Target, a carboxymuconolactone decarboxylase-like domain-containing protein: MREADDKVARGKERIEAMGKAFFVEALERNDAEMLKQMESLQDWAGRDGALLARIKTLMSLLGDAILGHAEGVRAIAQRARDQGATEQEIAETVRMAFLCAGLPGLVTGTHAFGK

Starting nanobody, numbered sequentially along its chain: DVQLVESGGGLVQAGGSLRLSCAASGFTFSTYVMYWGRQAPGKGREWVSGINAIGTKTAYASSVKGRFTISRDNAKNTLYLQMNNLKPEDTALYYCVKPRFFIPGFDYPDEKLLYWGQGTQVTVSS

Predicted starting complex, target first:
């Protein structure tokens, strides 16, 4: 029972990691141009403009919290920190998830905190 | 297209110093975490150091901590590695490394999720 539970947990973690690598590998194999265009658009839309890149990244965190994408929330929160976001800025973004989507948004948004 | 062009490698005696540079183009350098990696003869690629987008947090492999310093100049789109007290085991091809796009949560990202430059050779003689 305990060994079976450990295998399921490891399987989920591996599937999530493979999902990210599989996504890139799948596009490289099947539509490399789409992957290139995605990378270019993300770079262009995400750079400093009227909104700083840090703020755009926090807006993306909010989007994933609203959509229920916990892994995305964790990942985007780290990108925001890499761009200089403070923990208070992340916390205020999570508050906005509650305003936009109620408790489901808040609960998913809490994945921005910690590991 | 993403281009990462390393320079500053060469032959140096043990105990010496080198400063590597990486000229980056084709992307918005200032918004990405950047890394240095290396590949010693007959070995796999190894992460050496990383620096966050705004240059305020750095990390190092244990084998180089205290001897190497990563830095960046976002106005010049340039990444640097200052290497001091070099040892023969530091001999390797050194690479500037960029994440492909927004793929967070990886301390040591899968190689398929990274762009690697062409490399600059560092050779440390006894």
């Amino acid at each position: 029972m305990r060994e079976a539970d450990d295998k399921v947990a490891r399987g989920k973690e591996r599937i999530e990691a493979m999902g990210k690598a599989f996504f890139v590998e799948a596009l490289e194999r099947n539509d490399a141009e789409m992957l290139k265009q995605m990378e270019s658009l993300q770079d262009w839309a995400g750079r400093d403009g009227a909104l700083l890149a840090r703020i755009k990244t926090l807006m993306s965190l909010l989007g994933d919290a609203i959509l229920g994408h916990a892994e995305g929330v964790r990942a985007i929160a780290q990108r925001a920190r890499d761009q200089g976001a403070t923990e208070q800025e992340i916390a205020e973004t999570v508050r906005m998830a509650f305003l936009c989507a109620g408790l489901p948004g808040l609960v998913t948004g809490t994945h921005a905190f910690g590991k | 297209d993403v281009q990462l062009v390393e320079s500053g490698g060469g032959l140096v005696q043990a105990g010496g110093s080198l400063r590597l540079s990486c000229a980056a183009s084709g992307f918005t350098f200032s918004t990405y975490v950047m890394y240095w990696g290396r590949q010693a003869p007959g070995k796999g690629r190894e992460w050496v150091s990383g620096i966050n987008a705004i240059g305020t947090k750095t990390a190092y492999a244990s084998s180089v901590k205290g001897r190497f310093t990563i830095s960046r100049d976002n106005a010049k789109n340039t990444l640097y590695l200052q290497m001091n007290n070099l040892k023969p085991e530091d001999t390797a091809l050194y690479y500037c490394v960029k994440p492909r796009f927004f793929i967070p949560g990886f301390d040591y990202p899968d190689e398929k999720l990274l762009y690697w430059g062409q490399g600059t050779q560092v050779t440390v003689s006894s």

All structures and changes in binding here are computed predictions, not measurements.

## Trial 1

Q: Binder Thr28 (CDR1) hydrogen-bonds to target Asp43 and Arg47, Asn52 (CDR2) touches target Asp82, and Tyr115 (CDR3) hydrogen-bonds to target Glu39. Does T28R/N52D/Y115W make the binder stickier?

A: No, it is predicted to be far less sticky, and the starting design remains the baseline. No reliable pose emerges, though repulsion from target Arg47 and Asp82 is plausible.

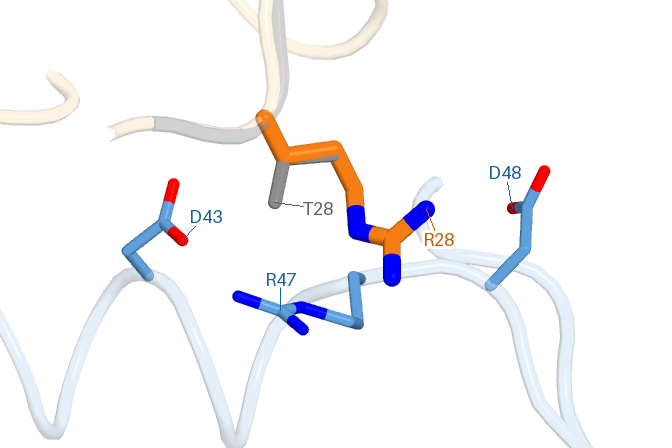
T28R on the earlier pose near target Asp43, Arg47 and Asp48, with the old side chain gray, the new orange and target residues blue. In every panel, a dashed line is a polar contact in that particular model; the text counts only contacts that most of the models share.

## Trial 2

Q: Binder Ala53 (CDR2) shares a backbone hydrogen bond with target Asp82. In CDR3, Arg100 forms salt bridges with target Glu28 and Glu39, and Phe102 lies against target Gln42, Ile76 and Arg79. Does A53F/R100S/F102Y help, hurt or do neither?

A: It hurts predicted binding badly. The variant cannot be placed with confidence, and no single replacement can be blamed.

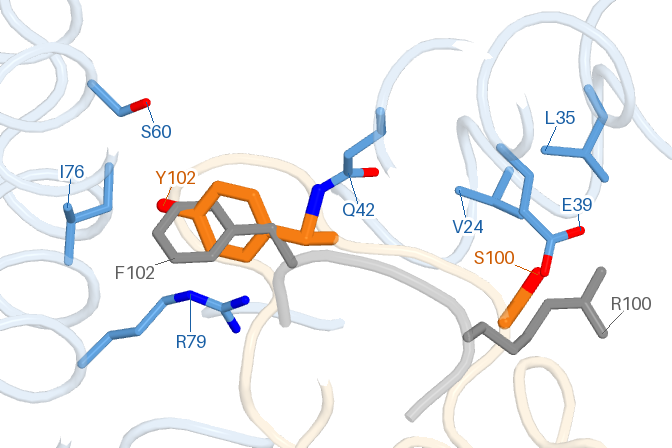
R100S/F102Y near target Glu39, Gln42, Ile76 and Arg79.

## Trial 3

Q: Binder Phe102 also hydrogen-bonds through its backbone to target Gln42. Is F102Q alone a gain, a loss or neutral?

A: A predicted loss. The pose is uncertain, but polar glutamine probably cannot replace the ring's nonpolar surface.

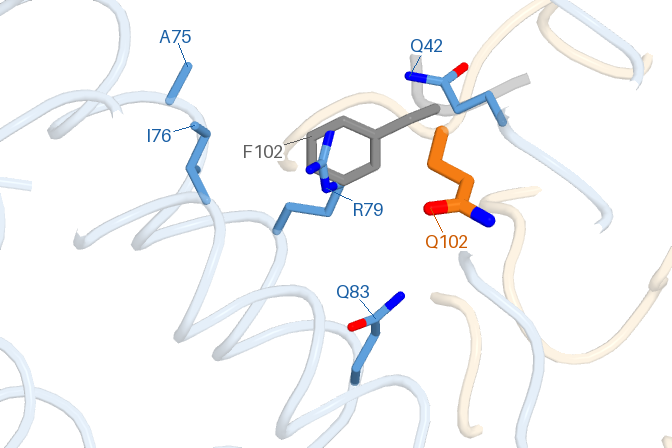
F102Q near target Gln42, Ile76 and Arg79.

## Trial 4

Q: Binder Val33 (CDR1) touches target Asp82, Lys112 (CDR3) pairs with target Glu25, and Tyr115 bonds to target Glu39. Would V33S/K112Y/Y115N be preferred over the baseline?

A: Yes, it is predicted to bind better and becomes the baseline. Ser33 hydrogen-bonds to target Asp82, Tyr112 meets target Ala17, and Asn115 only grazes target Glu39. The pose shifts, and binder Tyr35 gains a hydrogen bond to target Arg14. A hydroxyl may suit the aspartate better than valine does, but its effect is not isolated.

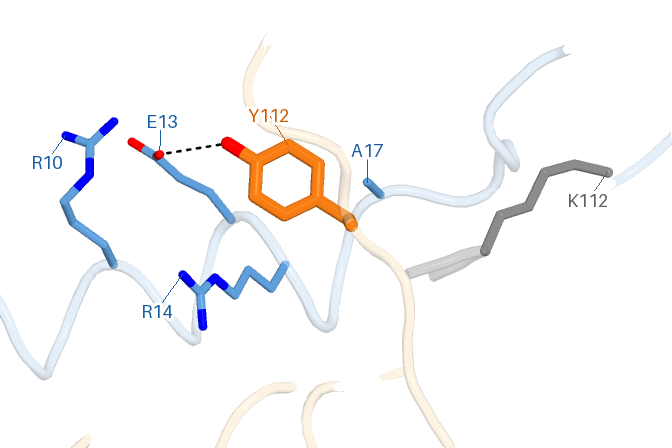
K112Y near target Glu13, Arg14 and Ala17, with the old binder on the new pose.

## Trial 5

Q: Binder Ser30 (CDR1) has no lasting contact. In CDR3, Phe106 rests on target Phe23, and Leu113 brushes target Ala21 and Val24. Does S30K/F106Y/L113V make the binder stickier?

A: Yes, it is modelled as stickier, and all three replacements are kept. Lys30 forms a salt bridge with target Asp48, Val113 settles against target Val24, and Tyr106 skims target Asp64 and His69. The added charge pair and closer nonpolar fit may both contribute.

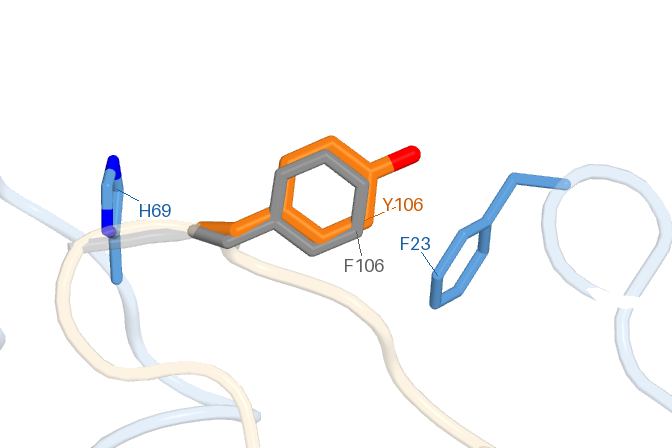
F106Y near target Phe23 and His69.

## Trial 6

Q: Binder Lys57 (CDR2) touches target Ala4, Arg100 pairs with target Glu28 and Glu39, and Glu111 (CDR3) grazes target Arg14 and Ala21. Does K57R/R100L/E111G help, hurt or do neither?

A: Neither, by prediction, so the baseline stays. Leu100 touches target Glu39 without either salt bridge, while Arg57 and Gly111 hardly reach the target. Those bridges seem dispensable, unless the other replacements compensate.

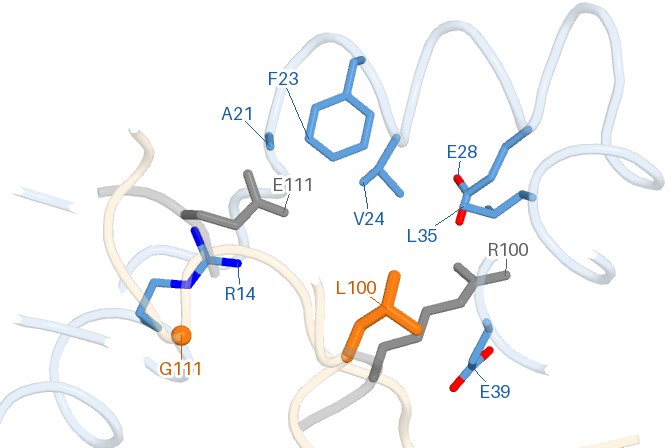
R100L/E111G near target Arg14, Glu28 and Glu39.

## Trial 7

Q: Binder Thr28 bonds to target Asp43 and Arg47, and Ser33 to target Asp82. Phe101 (CDR3) lies against target Leu35, Met38 and Glu39. Is T28I/S33D/F101G a gain, a loss or neutral?

A: A large predicted loss, without a trustworthy pose. Lost hydroxyls, a missing ring and an acid facing target Asp82 are all possible causes.

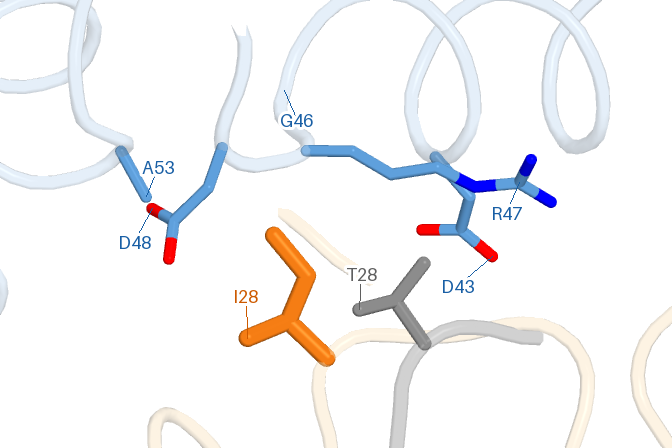
T28I near target Asp43, Arg47 and Asp48.

## Trial 8

Q: Binder Thr28 has those same bonds, Lys30 pairs with target Asp48, and Tyr106 skims target Asp64 and His69. Would T28I/K30R/Y106I be preferred over the baseline?

A: No, the baseline is predicted to bind far better. Arg30 keeps the salt bridge, and Ile106 makes only faint contacts. Ile28 touches target Arg47 but loses threonine's hydrogen bonds, a likely though unisolated cause.

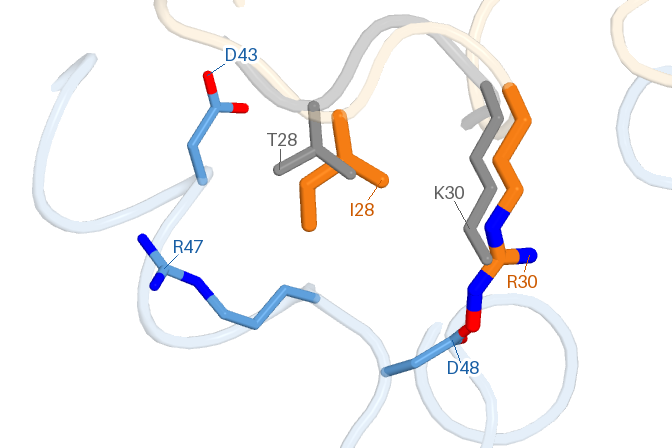
T28I/K30R near target Asp43, Arg47 and Asp48.

## Trial 9

Q: Binder Asp107 (CDR3) hydrogen-bonds to the backbone of target Ala70, Glu71 and Gly72. Ile51 (CDR2) grazes target Val8, and Pro109 (CDR3) target Glu71. Does I51Y/D107Y/P109Y make the binder stickier?

A: No, it is computed to be less sticky. Tyr107 trades those bonds for contact with target Ala75, and the other new tyrosines find no steady partner. Aspartate probably suits the exposed backbone NH groups where this target helix begins.

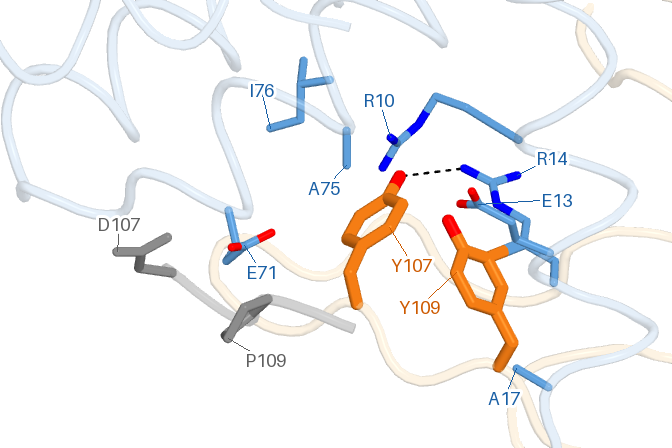
D107Y/P109Y near target Glu71 and Ala75, with the old binder on the new pose.

## Trial 10

Q: Binder Tyr106 skims target Asp64 and His69, Asp107 holds that helix end, and Tyr112 rests on target Arg14. Does Y106L/D107E/Y112R help, hurt or do neither?

A: It hurts predicted binding. In a shifted pose, Leu106 meets target Ala17 and Arg112 pairs with target Glu25, but Glu107 has no lasting contact. This suggests that length matters at position 107, beyond charge.

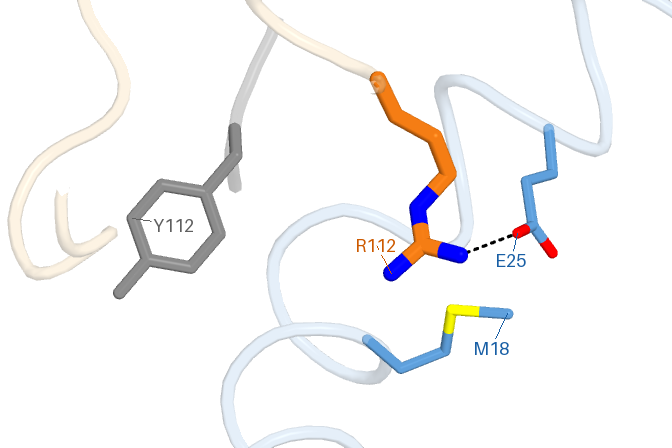
Y112R near target Met18 and Glu25, with the old binder on the new pose.

## Trial 11

Q: The backbone of binder Thr31 (CDR1) hydrogen-bonds to target Gln83. Is T31N a gain, a loss or neutral?

A: Neutral in the prediction, and it is not kept. Asn31 makes the same backbone bond, which probably explains the tolerance.

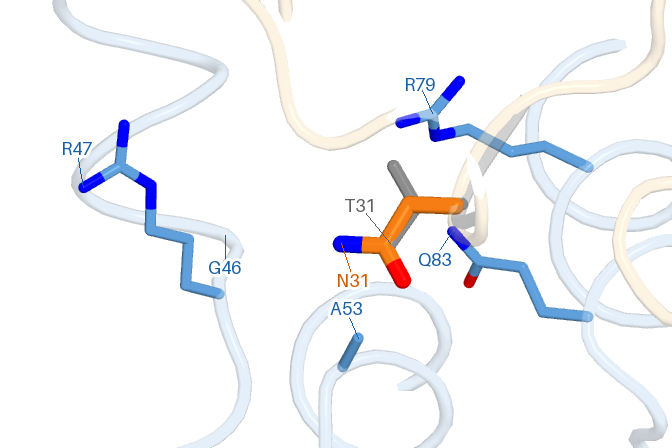
T31N near target Arg47, Arg79 and Gln83.

## Trial 12

Q: Binder Ile103 (CDR3) sits against target Phe23 and Met38. Would I103G be preferred over the baseline?

A: Yes, it is predicted to bind far better and becomes the baseline. Gly103 merely brushes target Gln42, but binder Phe101 moves from target Leu35 and Glu39 to target Gln42, Ile76 and Arg79. Small, flexible glycine may let the loop seat its neighbouring rings better.

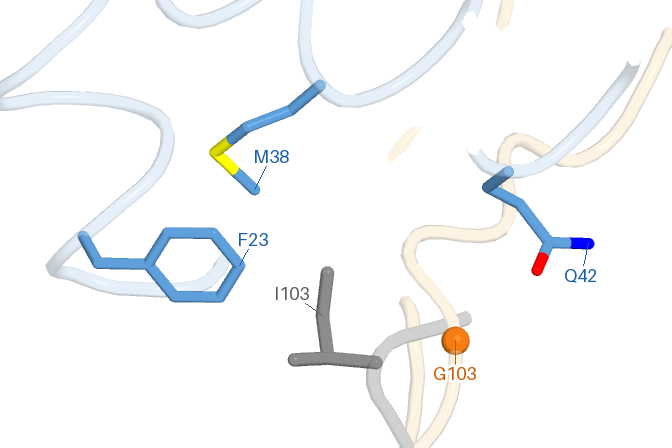
I103G near target Phe23, Met38 and Gln42.

## Trial 13

Q: Binder Asp110 (CDR3) forms a salt bridge with target Arg10. Does D110E make the binder stickier?

A: No, it is expected to be about equally sticky, and the baseline stays. Glu110 has no steady partner, so the bridge may contribute little.

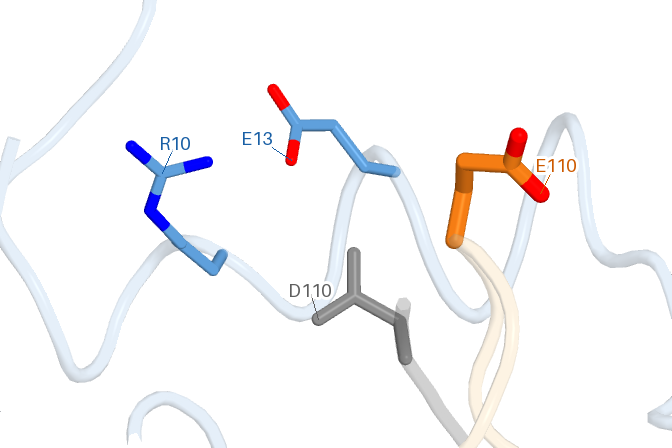
D110E near target Arg10 and Glu13.

## Trial 14

Q: Binder Phe102 now nestles among target Phe23, Val24, Leu35, Met38 and Glu39. Does F102Q help, hurt or do neither in this setting?

A: It hurts predicted binding greatly. The pose shifts, with Gln102 touching target Arg79 and bonding through its backbone to target Gln42. A polar amide likely suits the mostly hydrophobic patch poorly.

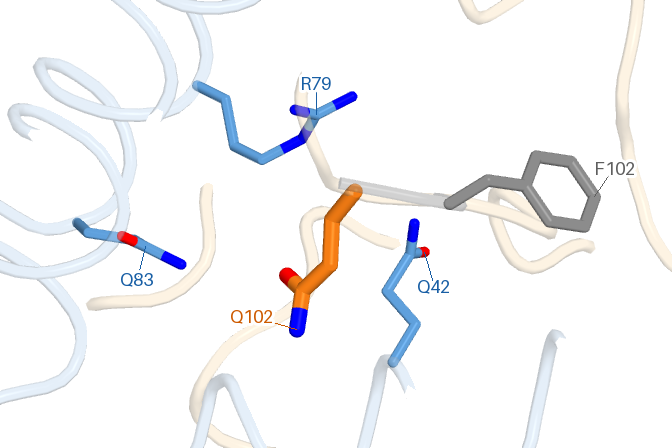
F102Q near target Gln42, Arg79 and Gln83, with the old binder on the new pose.

## Trial 15

Q: Binder Tyr32 (CDR1) lies against target Arg79, Arg100 pairs with target Glu28 and Glu39, and Tyr106 now rests on target Phe23. Is Y32D/R100H/Y106R a gain, a loss or neutral?

A: A large predicted loss. Asp32 gains a salt bridge to target Arg79, but His100 makes no charge pairs and Arg106 leaves target Phe23. Lost aromatic packing may outweigh the new bridge, though the effects cannot be separated.

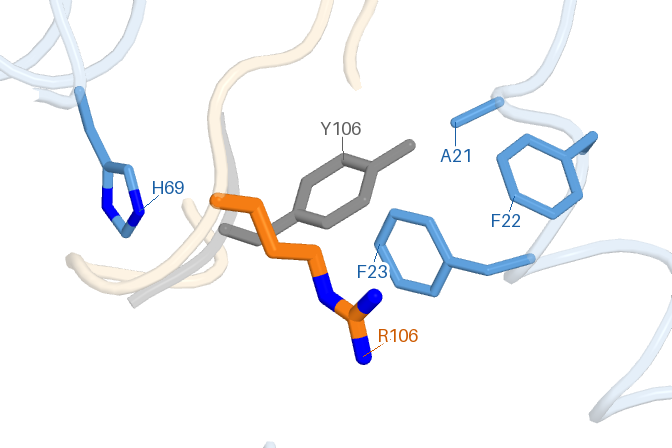
Y106R near target Phe23 and His69.

## Trial 16

Q: Binder Arg100 still bridges target Glu28 and Glu39. Would R100E be preferred over the baseline?

A: No, the baseline is predicted to bind better. Glu100 puts a negative charge beside target Glu39. Since leucine is tolerated in trial 6, repulsion seems a likelier cause than the missing bridges.

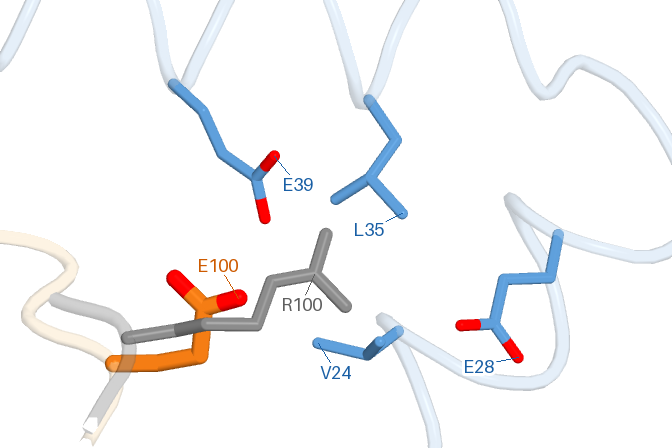
R100E near target Glu28 and Glu39.

## Trial 17

Q: Binder Thr31 bonds to target Gln83. In CDR3, Pro99 grazes target Arg14 and Pro104 touches target Ser60. Does T31I/P99D/P104V make the binder stickier?

A: No, it is modelled as less sticky. Ile31 keeps the backbone bond, Asp99 pairs with target Arg14, and Val104 touches target Ser60 and Gly63. These contacts do not explain the loss; perhaps the prolines help shape the loop.

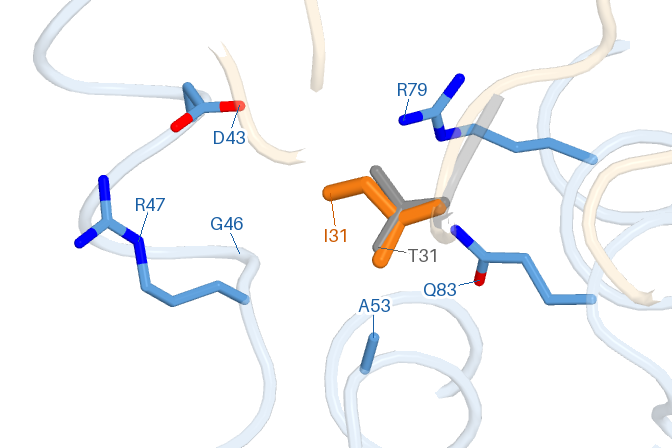
T31I near target Ala53, Arg79 and Gln83.

## Trial 18

Q: The backbone of binder Gly105 (CDR3) hydrogen-bonds to target Asp64. Does G105S help, hurt or do neither?

A: It hurts predicted binding severely. Ser105 loses that bond, and binder Asp107 loses its contacts with target His69 and Ala70. The loop may need a turn or tight fit that glycine allows and serine does not.

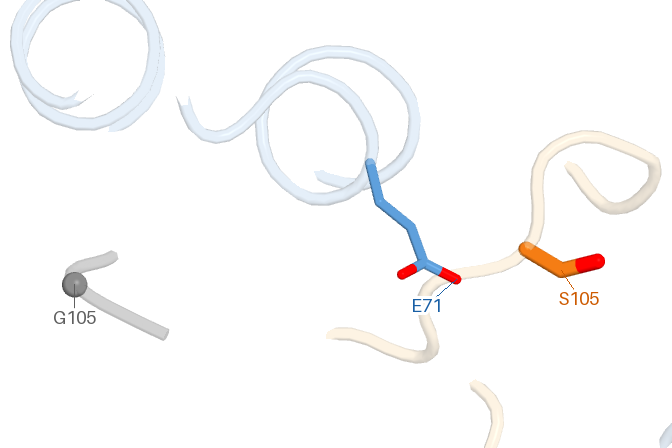
G105S near target Glu71, with the old binder on the new pose.

## What this target wants

The best design carries S30K/V33S/I103G/F106Y/K112Y/L113V/Y115N and is predicted to bind far better than the start, with a confidently modelled interface.

Final sequence: DVQLVESGGGLVQAGGSLRLSCAASGFTFKTYSMYWGRQAPGKGREWVSGINAIGTKTAYASSVKGRFTISRDNAKNTLYLQMNNLKPEDTALYYCVKPRFFGPGYDYPDEYVLNWGQGTQVTVSS

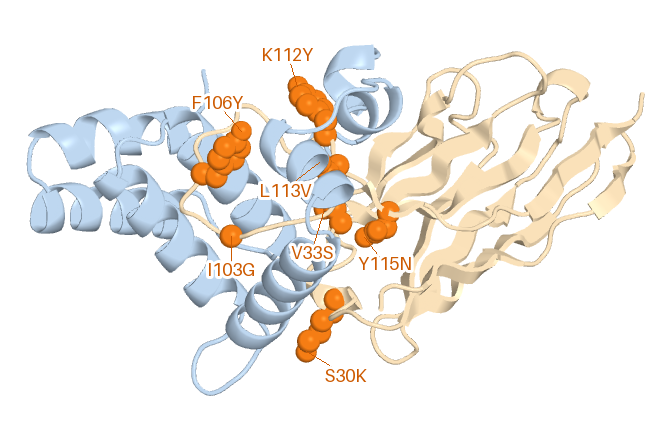
The final complex, with the target pale blue, the binder pale orange and side chains that differ from the start as orange spheres.

The predictions favor a CDR3 with Phe102 in the hydrophobic patch around target Phe23, Leu35 and Met38, and Phe101 against target Ile76 and Arg79. Single replacements support phenylalanine at binder position 102 and glycine at 103 and 105.

Combined replacements point less directly to a short acid at binder position 107 for the target's helix end, hydroxyls at 28 and 33 for target Asp43 and Asp82, and a positive charge at 30 for target Asp48. Binder Tyr35, Trp47 and Tyr112 cover the helix around target Arg14, while the CDR2 backbone holds target Asp82.

The predictions disfavor glutamine at binder position 102, an acid at 100 and even a small serine at 105. Preserving nonpolar packing and loop shape appears more valuable here than simply adding salt bridges.